Student: The target is the MSP domain protein from Teladorsagia circumcincta.

Target sequence: MYIAGGIKLSASSLAWEPKKGQQVLKVTNNLKKKQAMKLKCSNNEMYKVNPVFAMLDVGKSLDIVISRTGGPVKPEKILVLTTPVGKSFFSKDYCTSFGNYNRF

Starting binder: NELENLTEEEIENEEFQDQDLENEETIAQLVKILVADIYEEEYEEAIKKGDKKKLRKIKKLMKKNRKKMKKKYKKDPKFRDEFLKKIMALFSLQ

The two are predicted to dock like this:
Amino acid sequence: MYIAGGIKLSASSLAWEPKKGQQVLKVTNNLKKKQAMKLKCSNNEMYKVNPVFAMLDVGKSLDIVISRTGGPVKPEKILVLTTPVGKSFFSKDYCTSFGNYNRF
Amino acid sequence: NELENLTEEEIENEEFQDQDLENEETIAQLVKILVADIYEEEYEEAIKKGDKKKLRKIKKLMKKNRKKMKKKYKKDPKFRDEFLKKIMALFSLQ
Repeated sequence: MYIAGGIKLSASSLAWEPKKGQQVLKVTNNLKKKQAMKLKCSNNEMYKVNPVFAMLDVGKSLDIVISRTGGPVKPEKILVLTTPVGKSFFSKDYCTSFGNYNRF
Repeated sequence: NELENLTEEEIENEEFQDQDLENEETIAQLVKILVADIYEEEYEEAIKKGDKKKLRKIKKLMKKNRKKMKKKYKKDPKFRDEFLKKIMALFSLQ
């Protein structure tokens, strides 16, 4: 368990038995801004994560369920990506630009 | 024989693949993130000023837009593809 730039993970690694199973990874946002989060895995056939995307409010924690489908155990990796919400990458026009009309 | 967690800086390579993006829970979260990114500055400004009327208006607009985008995502393949490209770009800009 460690803190990297204010995003805290409940574990830095997970150990598995060579069978079907589930474990929970807790992610905590200790930054000053709301974060959008995305998870990626080096072996999506063997490991499923839920949720794959999430928002994480300031000071809040989220449980990520990682499910193993089975097979032999070998080293794999999970990437936890975060970015601050409200970086203004998208304009309000995006909500309306594809044939949807909000009269605002 | 462990599953490890790494930062984006440590793992900028082709070995990582996106999980299945078609399930309902994923779609709901993607829509929530996109709409939040659009309105967050205005939302935070309204909180800072104590403007309760504007805050209620923003929350209402966000809810309305999430419903519209979720429906469009399911029904329009071109909208879905562009939507996913924009969401992925959000996480690629560091």

Tutor: Every structure here is computed, and every verdict on binding comes from a predicted interface score rather than a measurement.

Student: The first trial makes the replacements D37F and E40Y in the binder's second helix. What happens?

Tutor: Asp37 hydrogen-bonds to the target backbone at Gly86, Lys87 and Phe89, while Glu40 touches target Val85 and Gly86 and forms a salt bridge with target Lys34. The new design ranks better, and both replacements are kept. Both rings rest on target Val85 and Gly86, and binder Glu41 gains a salt bridge to target Lys87. Covering this loop may be worth more than the lost polar bonds, though neither replacement can be credited alone.

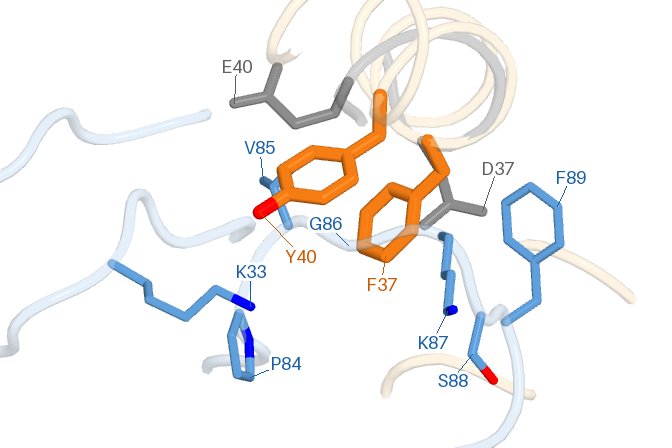
D37F and E40Y by target residues Pro84 to Phe89, with the old binder overlaid on the new pose, old side chains gray, new ones orange and target residues blue. Here and below, any dashes link polar atoms that lie close in one sampled model; the text counts only contacts that most of the models share.

Student: Building on that, what about K32F and L93G?

Tutor: Lys32, in the second helix, grazes target Met55; Leu93, in the fourth, has no lasting contact. This ranks worse than the best design so far and is dropped. Phe32 lies against target Met55, but the binder shifts position. Glycine may loosen the helix end, or the new ring may disturb the fit.

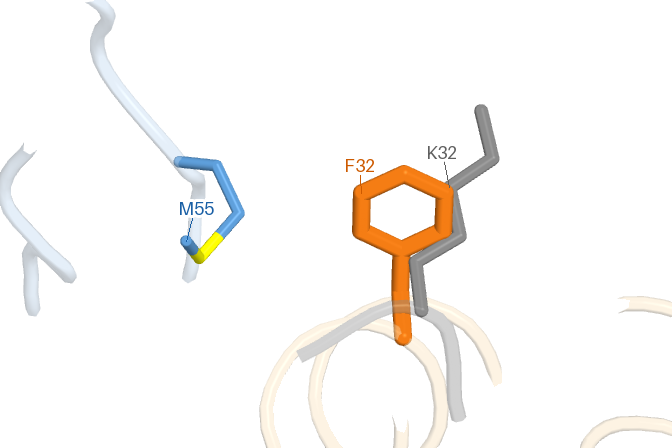
K32F beside target Met55.

Student: How do I11W and F37Y fare?

Tutor: Ile11, in the first helix, has no stable partner, and Phe37 covers target Val85, Gly86 and Ser88. The ranking hardly moves, so neither is kept. Trp11 reaches target Leu79, and Tyr37 adds a hydrogen bond to the backbone of target Pro84. Either ring at position 37 seems able to cover the loop.

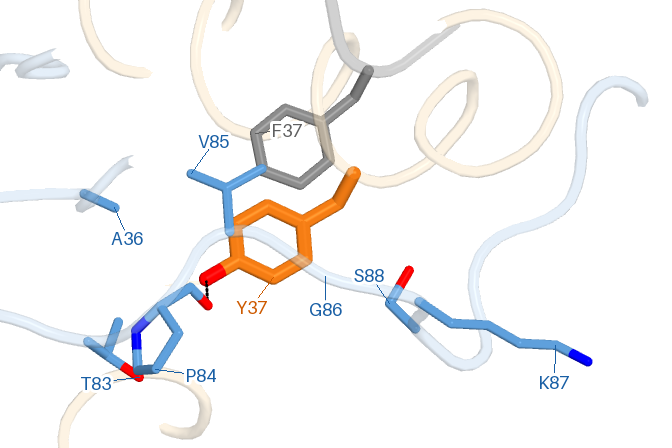
F37Y with target Ala36 and Thr83 to Ser88.

Student: And I11Y, T26R and L93S together?

Tutor: Only Thr26, in the second helix, has a regular partner, target Phe53. The result is inferior by the score and is discarded. Arg26 trades that ring for target Val52 and the backbone of Val49, the other two stay unengaged, and the pose moves. Losing the Phe53 contact may matter, although both trials replacing binder Leu93 show a shift.

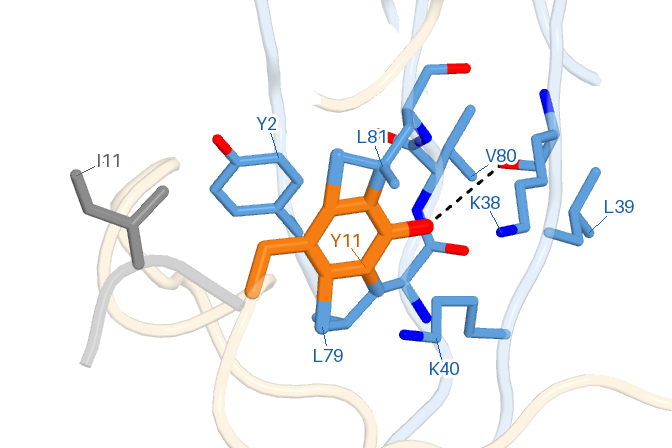
I11Y near target Tyr2, Lys40, Leu79 and Leu81, with the old binder overlaid.

Student: What comes of L3H, Y40D and F91L?

Tutor: Leu3 sits in a loop without a firm contact, and Tyr40 covers target Val85 and Gly86. Phe91, in the fourth helix, nestles among target Ala36, Met37, Lys38, Phe53, Leu81, Thr82 and Thr83. This trial ranks worse and is set aside. Leu91 retains only target Phe53, and binder Glu41 loses its salt bridge. Leucine is probably too small to span these strands, though Asp40 may contribute.

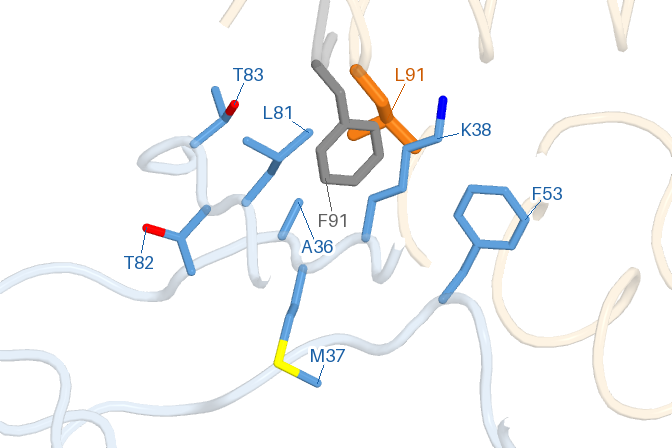
F91L among target Ala36, Met37, Lys38, Phe53 and Leu81 to Thr83.

Student: What does L30M do alone?

Tutor: Leu30, in the second helix, leans on target Phe53. Methionine is superior by the score and joins the best design so far. It touches the same ring, while binder Gln19 gains contact with target Lys48. A flexible, unbranched chain may fit the aromatic surface more comfortably.

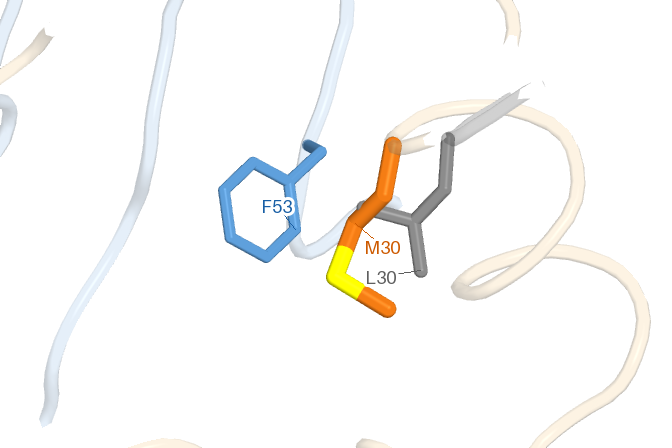
L30M beside target Phe53.

Student: What about E2D and Q19H, both in loops?

Tutor: Glu2 brushes target Lys77. Gln19 touches target Lys48 and hydrogen-bonds to target Asn44 and the backbone of Tyr47 and Val49. The design ranks about the same and is not adopted. Asp2 makes no lasting contact, while His19 keeps the bond to target Asn44 and meets Val49 and Val52. New polar contacts from binder Gln17 and Asp18 may offset the lost backbone bonds.

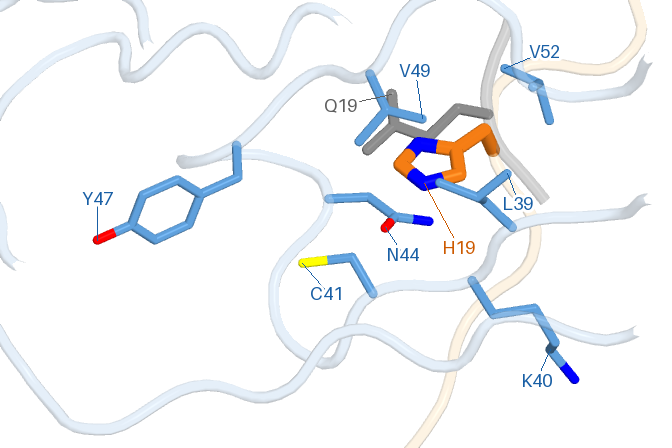
Q19H with target Asn44, Tyr47, Val49 and Val52.

Student: And N65D, in the third helix?

Tutor: Asn65 rests against target Tyr101. The score is essentially unchanged, so asparagine stays. Asp65 touches target Cys95 instead, apparently an even trade.

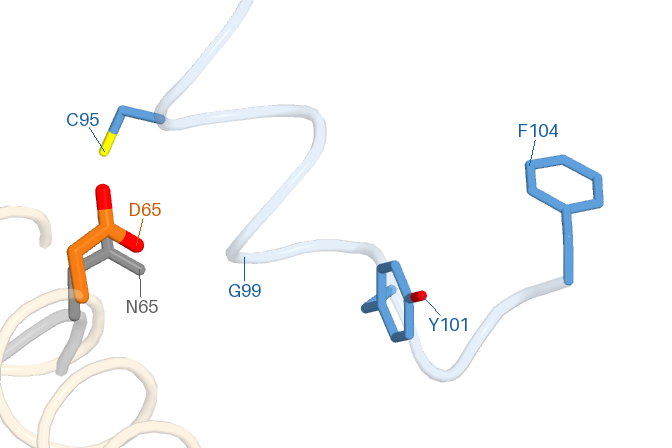
N65D near target Cys95, Gly99, Tyr101 and Phe104.

Student: How does the combination of I27F, N65E and M69F do?

Tutor: Ile27, in the second helix, has no regular partner; in the third, Asn65 meets target Tyr101 and Met69 meets target Phe98. It ranks worse, and none is kept. No new side chain holds a contact, the binder shifts, and its Glu41 salt bridge disappears. The added bulk may disturb how the helices sit together.

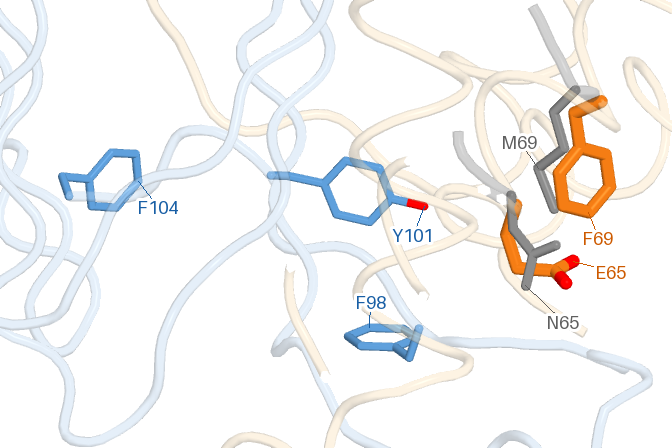
N65E and M69F with target Phe98, Tyr101 and Phe104.

Student: What happens with Q19R and L90F?

Tutor: Gln19 has its hydrogen bonds to target Asn44, Tyr47 and Val49, and the backbone of Leu90, in the fourth helix, bonds to target Thr83. By the score the pair is inferior, so it is dropped. Phe90 preserves its backbone bond, but Arg19 loses the glutamine's bonds and puts positive charge near target Lys48, the likelier cause.

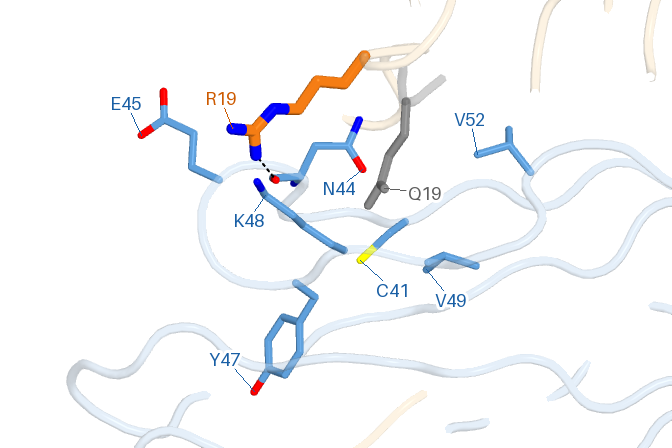
Q19R beside target Asn44, Tyr47, Lys48 and Val49.

Student: And L61V, F79L and F91M?

Tutor: Leu61, in the third helix, touches target Phe104; Phe79, in the fourth, touches target Phe98; Phe91 spans the target's strands. The trio ranks worse and is discarded. Val61 loses its contact, Leu79 keeps its own, and Met91 gives up target Phe53, Leu81 and Thr82. This again suggests that position 91 needs a broad ring, although no trial isolates it.

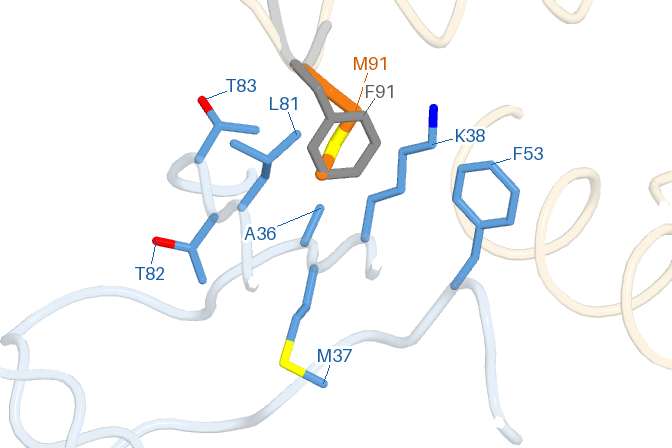
F91M among target Ala36, Met37, Lys38, Phe53 and Leu81 to Thr83.

Student: What does I11K do?

Tutor: In the best design so far, Ile11 lies against target Leu79. The two designs rank about level, and isoleucine remains. Lys11 finds no stable partner, so that hydrophobic contact seems to matter little.

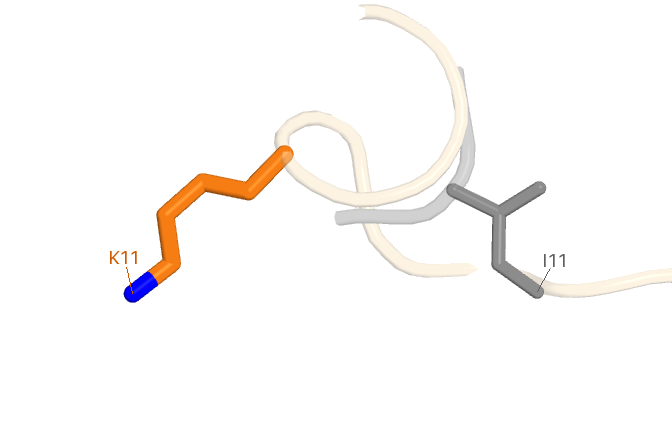
I11K with the old binder overlaid and no target residue near enough to draw.

Student: How about E25D, K72R and E82S?

Tutor: Glu25, in the second helix, skims target Asn50, and Lys72, in the third, skims target Ser97. Glu82, in the fourth, is unengaged. There is no real change in rank, and nothing carries forward. Asp25 has no partner, while Arg72 and Ser82 only graze the target around Phe98. These positions look peripheral.

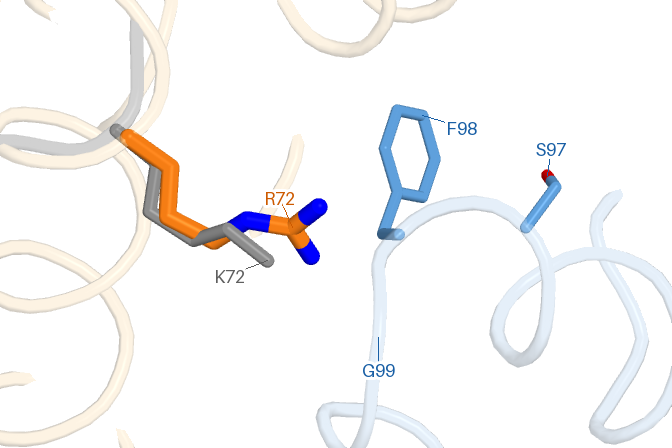
K72R near target Ser97, Phe98 and Gly99.

Student: What about N65M?

Tutor: Asn65 still touches target Tyr101. Methionine scores much the same and is not kept. It meets target Cys95, as aspartate does, suggesting little preference between charged and hydrophobic side chains here.

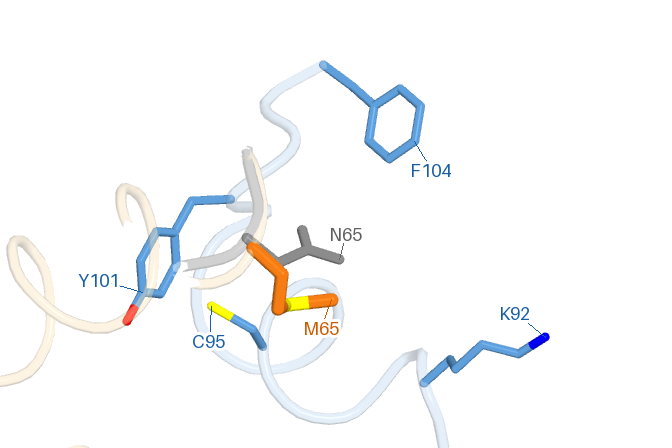
N65M with target Lys92, Cys95, Tyr101 and Phe104.

Student: And Y39M with Y40H, in the second helix?

Tutor: Tyr39 contacts target Phe104, and Tyr40 lies along target Val85, Gly86 and Lys87. The outcome is roughly a tie, so both tyrosines stay. Met39 brushes target Asn102, and His40 still covers target Val85 and Gly86. Binder Glu41 loses its salt bridge, but binder Glu42 gains one with target Arg103, which may compensate.

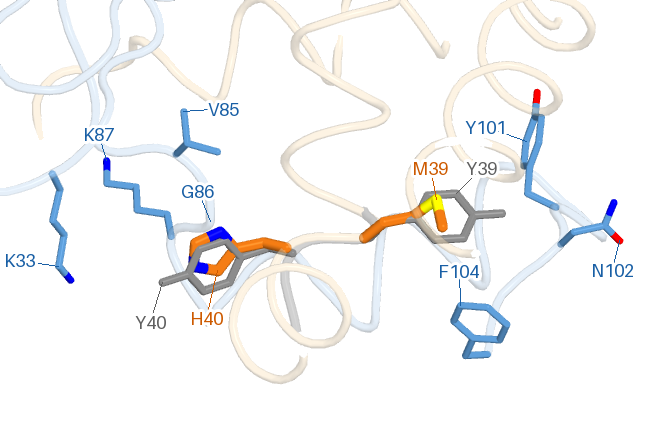
Y40H and Y39M near target Val85 to Lys87, Asn102 and Phe104.

Student: What follows from E2L, M69I and E82K?

Tutor: Glu2 lightly touches target Lys77, Met69 rests on target Phe98, and Glu82 has no partner. The ranking holds about steady, and none is adopted. Leu2 and Lys82 make only glancing contacts. Ile69 loses target Phe98, which suggests that contact is dispensable.

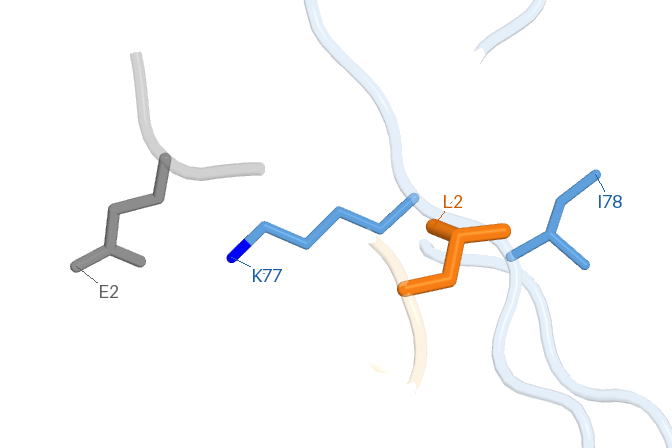
E2L beside target Lys77 and Ile78, with the old binder overlaid.

Student: How do N1S, D20G and Q29D fare?

Tutor: In the loops, Asn1 is unengaged and Asp20 grazes target Lys48 and Val52; Gln29, in the second helix, touches target Phe53. This ranks better, and all three enter the best design so far. Ser1 and Gly20 have no lasting contacts, and Asp29 stays on the same ring. Binder Gln19 gains packing against target Val49, and binder Ile33 against target Ala54. Glycine may help the loop settle, but the contacts give no clear explanation.

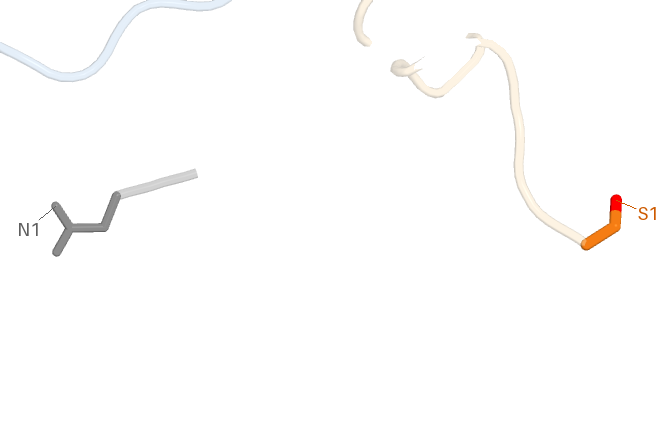
N1S with the old binder overlaid and no target residue within drawing range.

Student: What about E2Y, D18Y and Q19F?

Tutor: Glu2 now has no partner, Asp18 forms a salt bridge from its loop to target Lys38, and Gln19 retains its hydrogen bonds. The design is inferior by the score and is dropped. Tyr2 gains a backbone bond to target Glu76, Tyr18 meets target Lys40, and Phe19 touches a broad patch, but the salt bridge and the glutamine's bonds are gone. Extra packing apparently cannot replace these polar interactions.

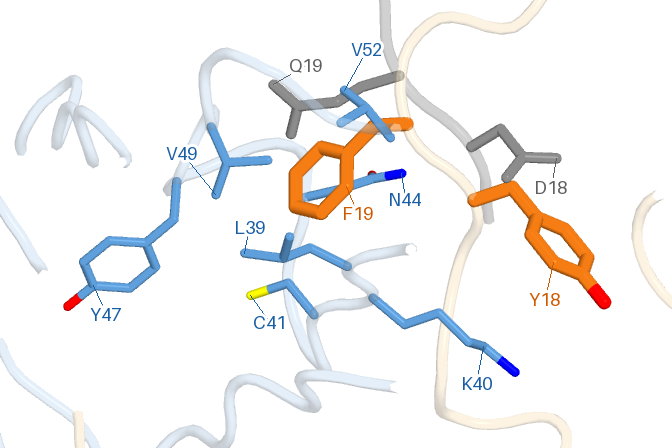
Q19F and D18Y among target Leu39 to Cys41, Asn44, Val49 and Val52.

Student: And E4D with A36R?

Tutor: Glu4 is an unengaged loop residue, and binder Ala36, in the second helix, touches target Met55. The rank is about equal, so neither is kept. Asp4 stays unengaged, while Arg36 keeps target Met55 and reaches Val85. Repulsion from nearby target Lys34 may cancel that gain.

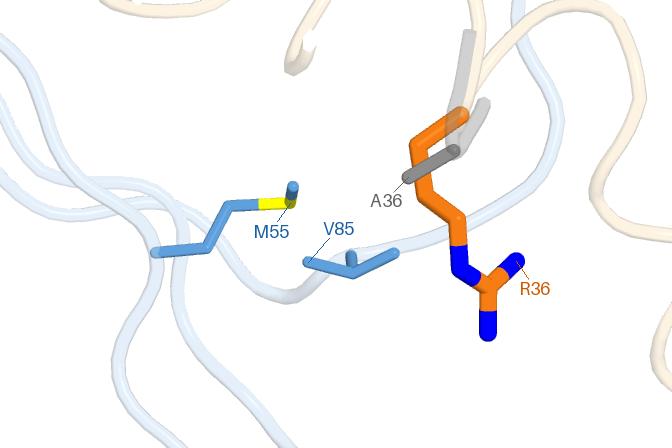
A36R beside target Met55 and Val85.

Student: Which design is best overall?

Tutor: The one carrying N1S, D20G, Q29D, L30M, D37F and E40Y. It ranks far better than the start, and its interface is predicted with confidence.

Final binder: SELENLTEEEIENEEFQDQGLENEETIADMVKILVAFIYYEEYEEAIKKGDKKKLRKIKKLMKKNRKKMKKKYKKDPKFRDEFLKKIMALFSLQ

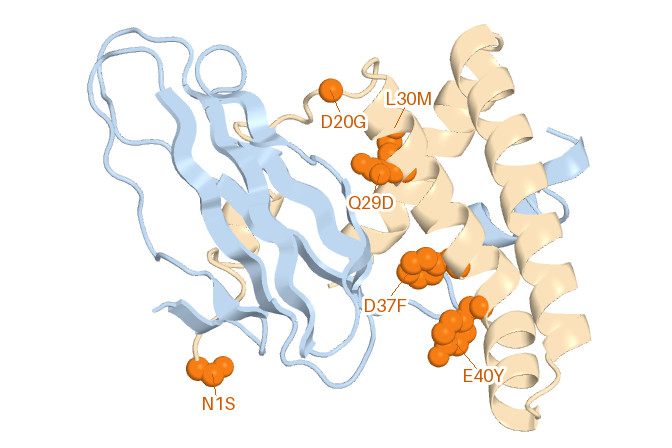
The whole final complex, with the target pale blue, the binder pale orange and side chains that differ from the start as orange spheres.

Student: What does this target want from a binder?

Tutor: The predictions favor hydrophobic cover for its strands. Binder Thr26, Asp29, Met30, Ile33, Met88 and Phe91 gather around target Phe53, with methionine preferred over leucine at position 30 and a broad ring apparently needed at 91. Binder Phe16, never varied, covers a further patch around target Lys40 and Leu79. Rings at binder positions 37 and 40, favored as a pair, suit the target loop at Val85 and Gly86.

They also favor a polar anchor, with binder Asp18 paired to target Lys38 and a side chain at position 19 that hydrogen-bonds to target Asn44, as glutamine and histidine do. The single replacements at binder positions 11 and 65 make little difference. Judging from combined replacements, the things to avoid in the binder are arginine or phenylalanine at 19, leucine or methionine at 91, and glycine or serine in place of Leu93.